Reading a nanobody interface, swap by swap

The target is a bacterial methylated-DNA--protein-cysteine methyltransferase, or possibly one domain of it: MNKKSFKDKVLEIVANIPKGSTMTYKEVAIAAKSPRAFRAVGTIMAHNFNPKIPCHRVIKSSGQIGNYNRGGERKKQAILKQEKAI

The binder starts as this 125-residue nanobody: QVQLQESGGGLVQPGGSLRLSCAASGFMFSIIAMSWVRQAPGEGREWVSYINFIGDETYYADSVKGRFTIARDNVKNTLYLLMDSLKSDDTAVYYCARLKRLIIDGRRDEEPDVWGQGTQVTVSS

Backbone model:
């Protein structure tokens, strides 16, 4: 049995998104080997306040930025533009 | 330190085949889209092929479509280019490249942020 939880897999994946890159919630779920669990990825991101985990780099499949628990969508967009991810 | 190391180049006759490999280290390869780019002598760099991080979306330049196949192994952290029906116009240094992801349209030809050292492919009559 794999000892790493889904939450731990998600946080590890997101921690490894490079500056200047993004992933969608669905892509994170696929990478965590639970392709249908993209809403659970969103919940994990919303409850993550560890600043070392760059949850601002996870966006919606539509290309919309989405919410951000440390300053809302406008702050997330500004950080992504500064990183040249958008 | 992020590293990409290409191998598998060489001298082949027209119509021949080669398989290029690119070993990736220093980053989580399994979440990053990858590309092959080539540069012929005296020319600019030409995008060759793209593969998303899953490996289920691939795209090719028209000049190689139907002859080249891009693939990846996310367990071995390796990118491949299988080249069939090689022509003299395919002579170039081939680079694997790590791509930045763009919102929505990240499967298009993007500016890479990391390059390998390249491997020489020479197709001579």
């Amino acid at each position: 049995m794999n000892k790493k939880s889904f939450k731990d897999k998600v946080l590890e994946i997101v921690a490894n998104i490079p500056k200047g890159s993004t992933m969608t919630y669905k892509e994170v779920a696929i990478a965590a080997k639970s392709p249908r669990a993209f809403r659970a990825v969103g919940t994990i991101m919303a409850h993550n306040f560890n600043p070392k985990i760059p949850c601002h780099r996870v966006i919606k499949s539509s290309g919309q930025i989405g919410n951000y628990n440390r300053g809302g969508e406008r702050k997330k967009q500004a950080i992504l533009k500064q990183e040249k991810a958008i | 330190q992020v590293q990409l190391q290409e191998s598998g180049g060489g001298l082949v006759q027209p119509g021949g085949s080669l398989r290029l490999s690119c070993a990736a280290s220093g980053f989580m390869f399994s979440i990053i889209a990858m590309s092959w780019v080539r540069q012929a002598p005296g020319e600019g760099r030409e995008w060759v092929s793209y593969i998303n991080f899953i490996g289920d979306e691939t795209y090719y330049a028209d000049s190689v479509k139907g002859r080249f196949t891009i693939a990846r192994d996310n367990v071995k952290n390796t990118l491949y280019l299988l080249m069939d029906s090689l022509k003299s116009d395919d002579t170039a240094v081939y680079y694997c490249a790590r791509l930045k992801r763009l919102i929505i349209d990240g499967r298009r030809d993007e500016e890479p942020d990391v390059w390998g050292q390249g491997t020489q492919v020479t197709v001579s009559s």

The site spans helices and loops of the target. The binder's CDR1 loop lies against target N16, I17, P18 and M23, CDR2 covers target M23, E27, I30 and A31, and CDR3 reaches target P18, T22, E27, I59 and G63. Numbering runs sequentially along each chain, without an antibody scheme.

All structures and binding changes here are computed rather than measured. Each step swaps binder residues in the current lead, the best design so far, and is judged against it.

1. Binder I31, in CDR1, rests against target N16, I17 and M23. Is it true that I31→T changes binding very little? No, predicted binding deteriorates. The variant has no reliable pose to inspect, but the smaller, polar threonine probably suits the greasy I17 and M23 less well.

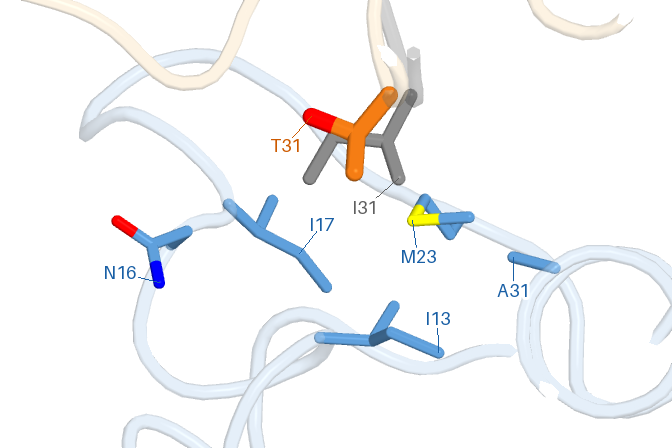
I31→T, with the old side chain in gray, the new one in orange, and target residues including N16, I17 and M23 in blue. These views use one predicted model apiece and draw its polar contacts as dashes; a bond that most other predictions lack is treated as absent in the text.

2. I31→M puts methionine at the same spot, by target N16, I17 and M23. Does it weaken or strengthen the association? It is predicted to weaken it greatly, and the binder cannot be placed with confidence. Methionine is also hydrophobic, so shape or rigidity seems to matter too.

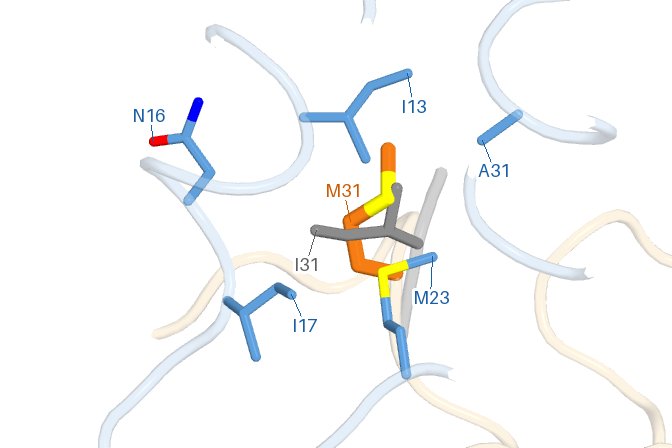
I31→M beside target I13, N16, I17 and M23.

3. I31→L/L102→N/I104→H alters that CDR1 contact along with two CDR3 residues: L102, which grazes target A85, and I104, which lies on target G63. Which way does affinity shift? Downward, in the prediction. With three swaps and no dependable pose, the loss cannot be assigned to any one of them.

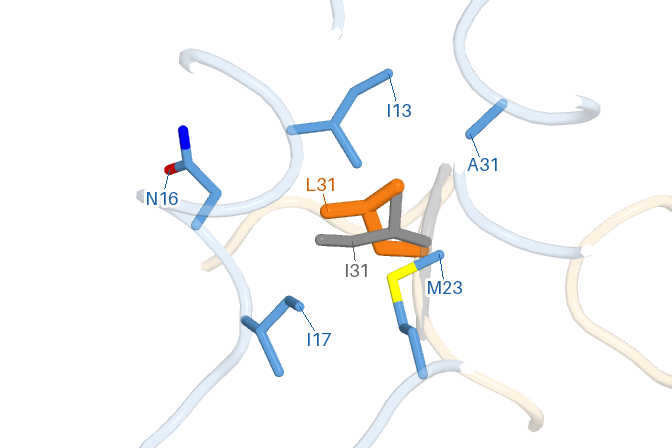
I31→L, one of the three swaps, near target N16, I17 and M23.

4. Now I31→L comes alone, replacing the isoleucine on target N16, I17 and M23. Does it improve or worsen binding? It worsens modelled binding and leaves the pose uncertain. Leucine matches isoleucine in size, and threonine shares its branching near the backbone, so this position probably needs both the hydrophobic bulk and the shape.

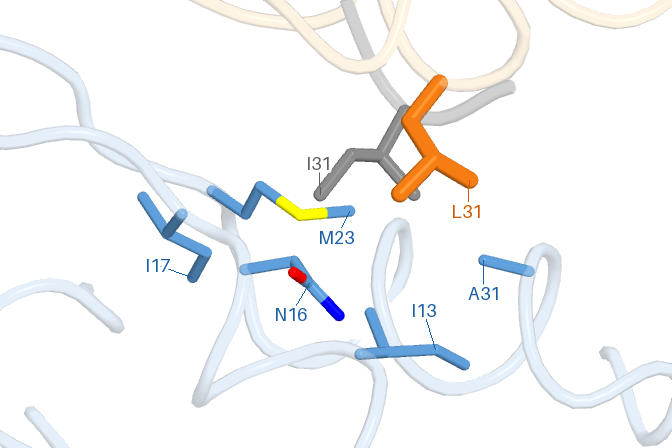
I31→L with target I13, N16, I17 and M23.

5. I104→R puts a charge where the binder meets target G63. Is the variant a stronger binder or a weaker one? Neither: it is predicted to bind about equally, and the swap is not kept. Arginine finds no lasting partner, which suggests that the old contact contributes little.

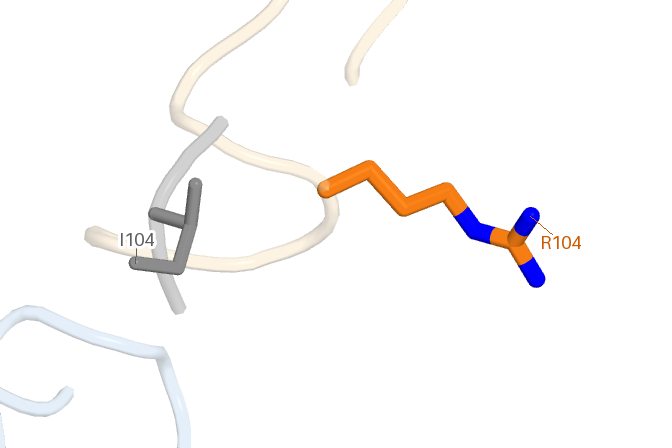
I104→R, with the old binder laid onto the new pose and no target residue near enough to draw.

6. Binder M28, I54 and I103 touch target N16, I30 and I59, respectively. How does M28→S/I54→Y/I103→F affect recognition? Predicted recognition suffers, and no trustworthy pose emerges. Serine may be too short or the aromatic rings too bulky, but these effects cannot be separated.

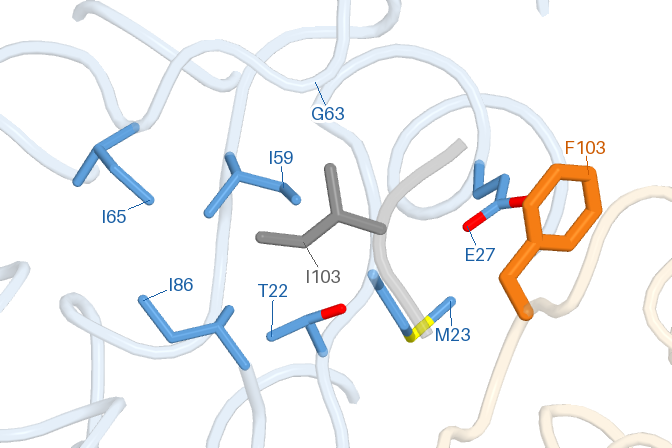
I103→F, with the variant laid onto the earlier pose, among target residues including I59, I65 and I86.

7. Binder R98, in CDR3, leans on target P18. Is it true that R98→Y makes little difference? No, computed binding declines, and the pose is unresolved. Aromatic rings often stack well on proline, but this spot may depend on arginine's reach or its flat, charged tip.

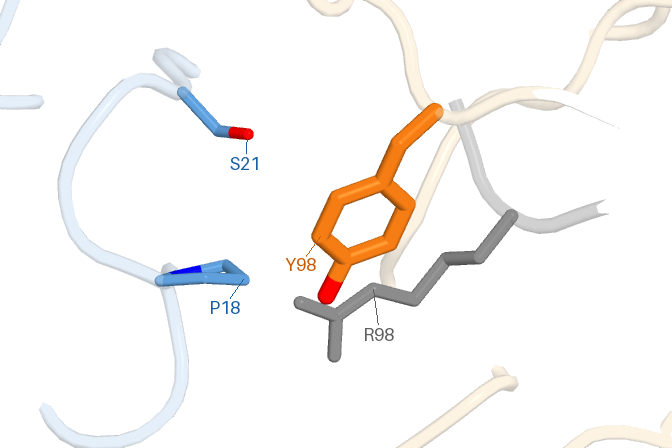
R98→Y beside target P18 and S21.

8. I104→M keeps a hydrophobic residue at the position touching target G63. Does the association weaken or strengthen? It is expected to do neither, so the current lead stays. Methionine, like arginine, holds no consistent contact, again suggesting that this side chain matters little.

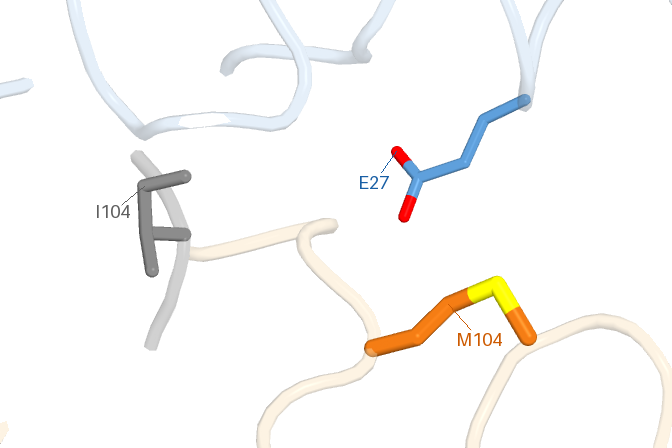
I104→M and target E27, with the old binder laid onto the new pose.

9. Binder M28, in CDR1, sits against target N16. In which direction does M28→L move affinity? Predicted affinity drops. There is no reliable structure to explain it, though the shorter, branched leucine may follow the surface less well than flexible methionine.

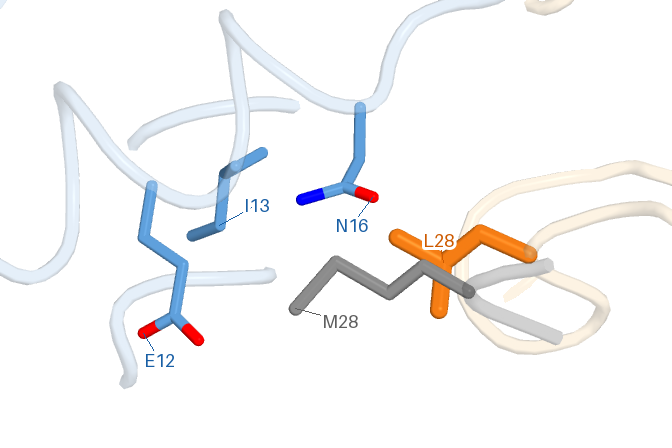
M28→L near target E12, I13 and N16.

10. Binder D109, in CDR3, has no stable contact with the target. Can you tell whether D109→E improves or worsens binding? It improves predicted binding greatly, and the variant becomes the current lead. E109 has no stable contact either, and the gains appear elsewhere. Binder I31 now reaches target I13, binder R101 gains a backbone hydrogen bond with target S21, and the backbones of binder I103 and target A85 bond to each other. The extra methylene, with charge unchanged, may let CDR3 settle into a better fit.

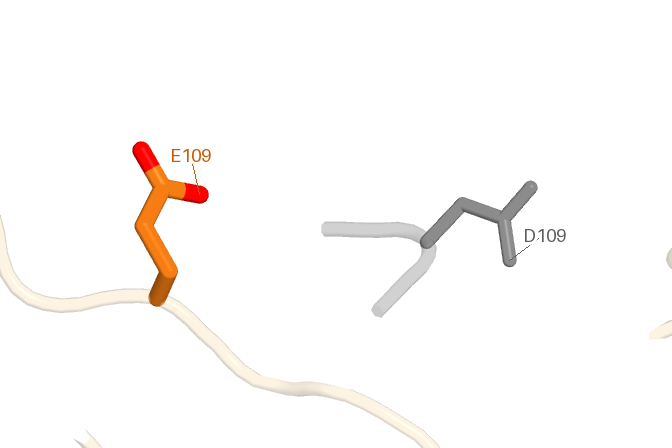
D109→E, with the old binder laid onto the new pose and no target residue within drawing range.

11. Binder G106, in CDR3, just brushes target S62. Which describes G106→T better, a stronger binder or a weaker one? A far weaker one, by prediction. Threonine makes no steady contact, binder M28 loses a contact with target E12, and binder R101 loses backbone hydrogen bonds with target S21 and T22. Glycine may allow a loop shape that threonine resists.

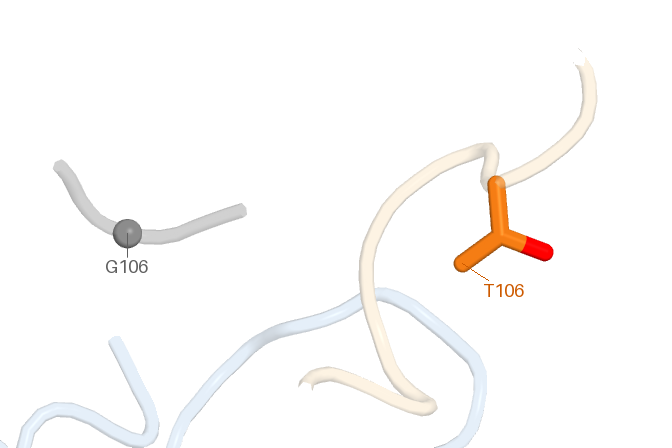
G106→T, with the old binder laid onto the new pose and no target residue close enough to show.

12. Binder F53, in CDR2, covers target M23, E27, I30 and A31. What does F53→N do to recognition? Modelled recognition suffers badly. Asparagine keeps none of those contacts, probably because a small polar amide cannot replace a broad ring on this largely hydrophobic patch.

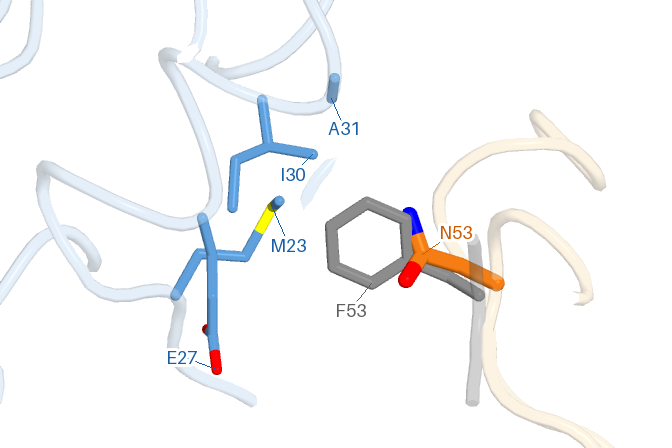
F53→N facing target M23, E27, I30 and A31.

13. M28→L/F53→M/L102→M replaces that same ring, plus the binder residues lying on target E12 and N16 (M28) and on target A85 (L102). Is it true that binding hardly changes? No, it is predicted to fall sharply. L28 loses target E12, M53 loses target A31, and M102 only skims target G20, K84 and A85. Binder I31 also parts from target I13. Packing seems to loosen in several places, so no single swap takes the blame.

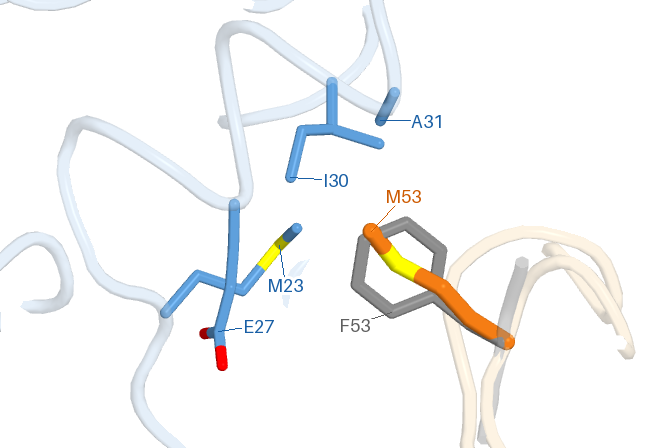
F53→M with target M23, E27, I30 and A31.

14. M28→I changes only the binder residue spanning target E12 and N16. Does it weaken or strengthen the association? The computed association is much weaker. I28 keeps only target N16, and binder I31 loses target I17. Together with the leucine result, this suggests that methionine's long, unbranched chain is what fits.

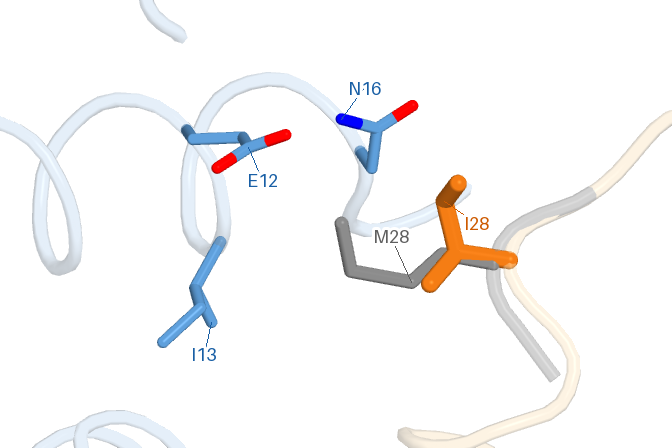
M28→I beside target E12, I13 and N16.

15. R98→K preserves the positive charge of the binder residue on target P18. Which way would you expect affinity to go? The prediction is steeply downward, with no convincing pose. Since neither lysine nor tyrosine substitutes, arginine's guanidinium group may be needed, either against the proline or to support the loop.

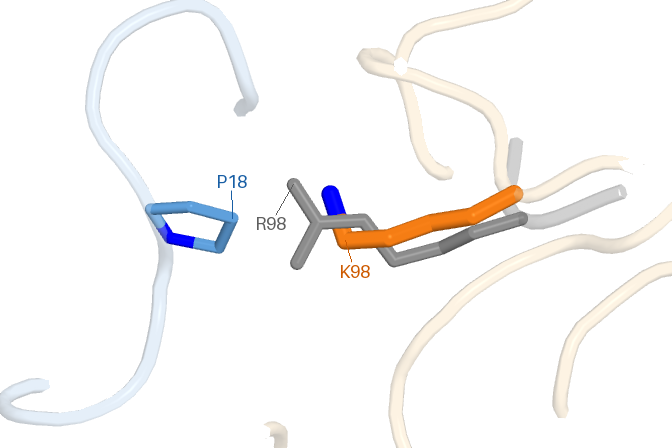
R98→K next to target P18.

16. G106→R puts a long side chain where the binder's glycine grazes target S62. Does binding improve or worsen? Predicted binding worsens greatly. Arginine only brushes target S62 and Q64, while binder M28 again loses target E12 and binder R101 its backbone bonds with target S21 and T22. The same losses from two unlike side chains point to a need for glycine's backbone freedom.

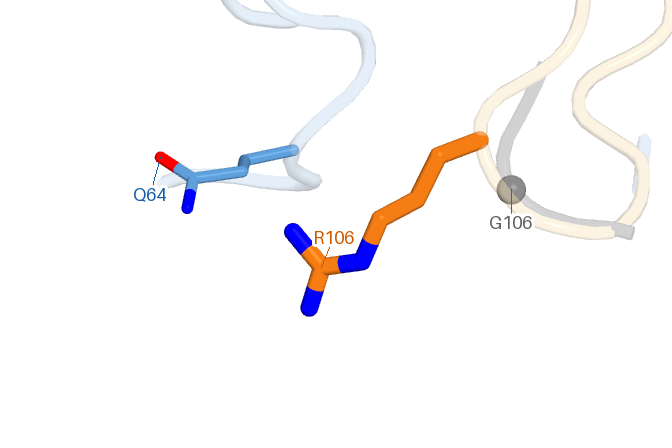
G106→R near target Q64.

17. Binder E57, in CDR2, has no regular target partner. In CDR3, K100 rests on target S21, while R108 hydrogen-bonds to target T22, forms a salt bridge with target E27 and lies against target T24, I59 and G63. Is E57→R/K100→R/R108→M a stronger binder or a weaker one? It is predicted to be stronger, and all three swaps join the current lead. R57 still has no partner. R100 keeps target S21 and adds hydrogen bonds to the backbone of target G20 and K84, while M108 retains only target I59 and G63. The new bonds may outweigh the lost ones, but no swap is tested alone.

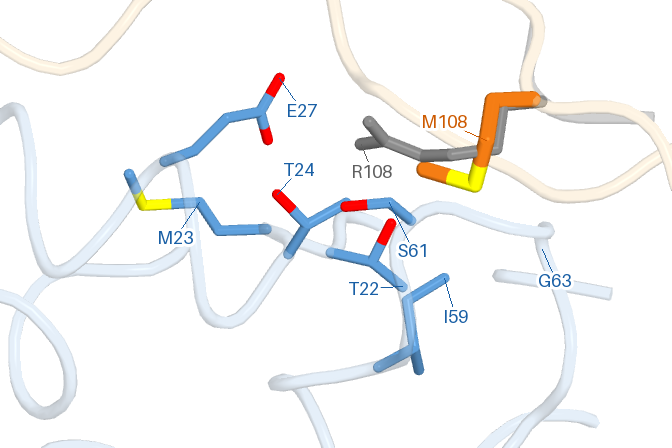
R108→M among target residues including T22, T24, E27, I59 and G63.

18. Binder M28 touches target E12 and N16, and binder F53 covers target M23, E27, I30 and A31. Binder R101 has backbone hydrogen bonds with target S21 and T22 and a salt bridge to target E27. How does recognition respond to M28→Q/F53→D/R101→N? It suffers severely in the prediction, leaving no credible pose. Lost hydrophobic packing, a lost salt bridge and a new negative charge near target E27 could each contribute.

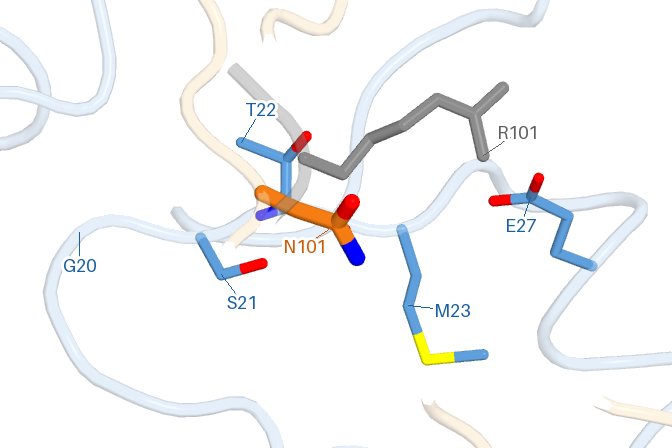
R101→N, with the variant laid onto the earlier pose, near target S21, T22 and E27.

19. Binder R100 lies on target S21 and bonds to the backbone of target G20 and K84. Is it true that R100→G changes little? No, predicted binding deteriorates greatly, and the binder's placement becomes uncertain. Glycine cannot make those side-chain bonds and may also slacken the loop, which fits a useful role for arginine here.

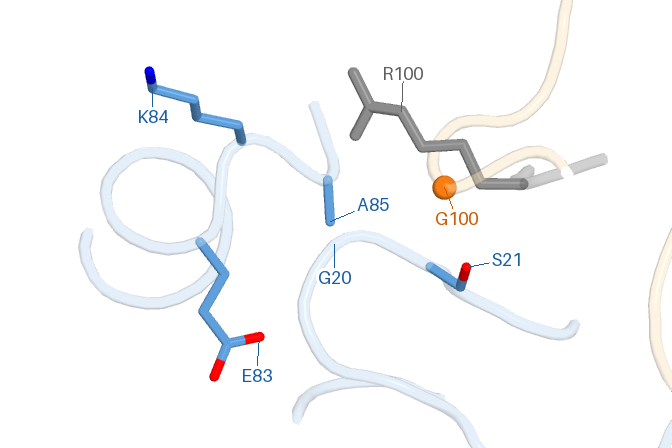
R100→G beside target G20, S21 and K84.

The best design overall carries E57→R/K100→R/R108→M/D109→E, has a confidently modelled interface, and is predicted to bind far better than the start: QVQLQESGGGLVQPGGSLRLSCAASGFMFSIIAMSWVRQAPGEGREWVSYINFIGDRTYYADSVKGRFTIARDNVKNTLYLLMDSLKSDDTAVYYCARLRRLIIDGRMEEEPDVWGQGTQVTVSS

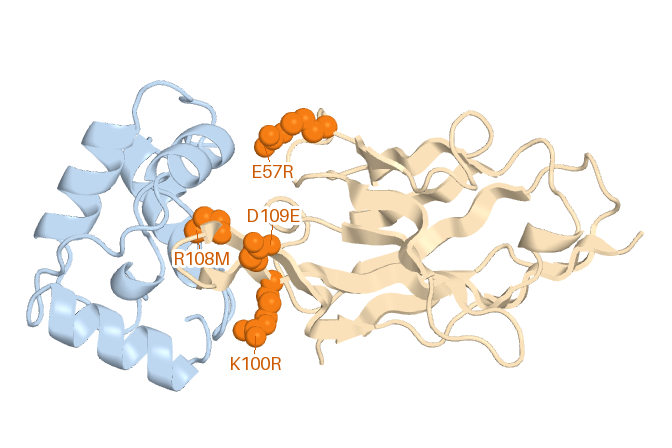
The final complex, with the target in pale blue, the binder in pale orange and the side chains that differ from the start as orange spheres.

What, then, does this target want from a binder? In CDR1 and CDR2, the predictions favor hydrophobic side chains of particular shapes: unbranched M28 along target E12 and N16, isoleucine at 31 against target I13, N16, I17 and M23, and the F53 ring over target M23, E27, I30 and A31. Binder I32 and I54 add contacts with target P18 and I30, though neither is tested alone.

In CDR3, they favor arginine at 98 on target P18, at 100 bonding to the backbone of target G20 and K84, and, on less direct evidence, at 101 pairing with target E27. Backbone hydrogen bonds join binder R101 to target S21 and T22, and binder I103 to target A85. The binder's hydrophobic L102, I103 and M108 together cover target I59, G63, A85 and I86. Glycine at 106 and glutamate at 109 are favored despite little or no contact, probably because they shape the loop, while position 104 tolerates arginine or methionine in the starting design.

The predictions argue against small polar residues at binder positions 31 and 53, against adding a side chain at 106 or removing one at 100, and against assuming that a similar residue will do at 28, 31 or 98.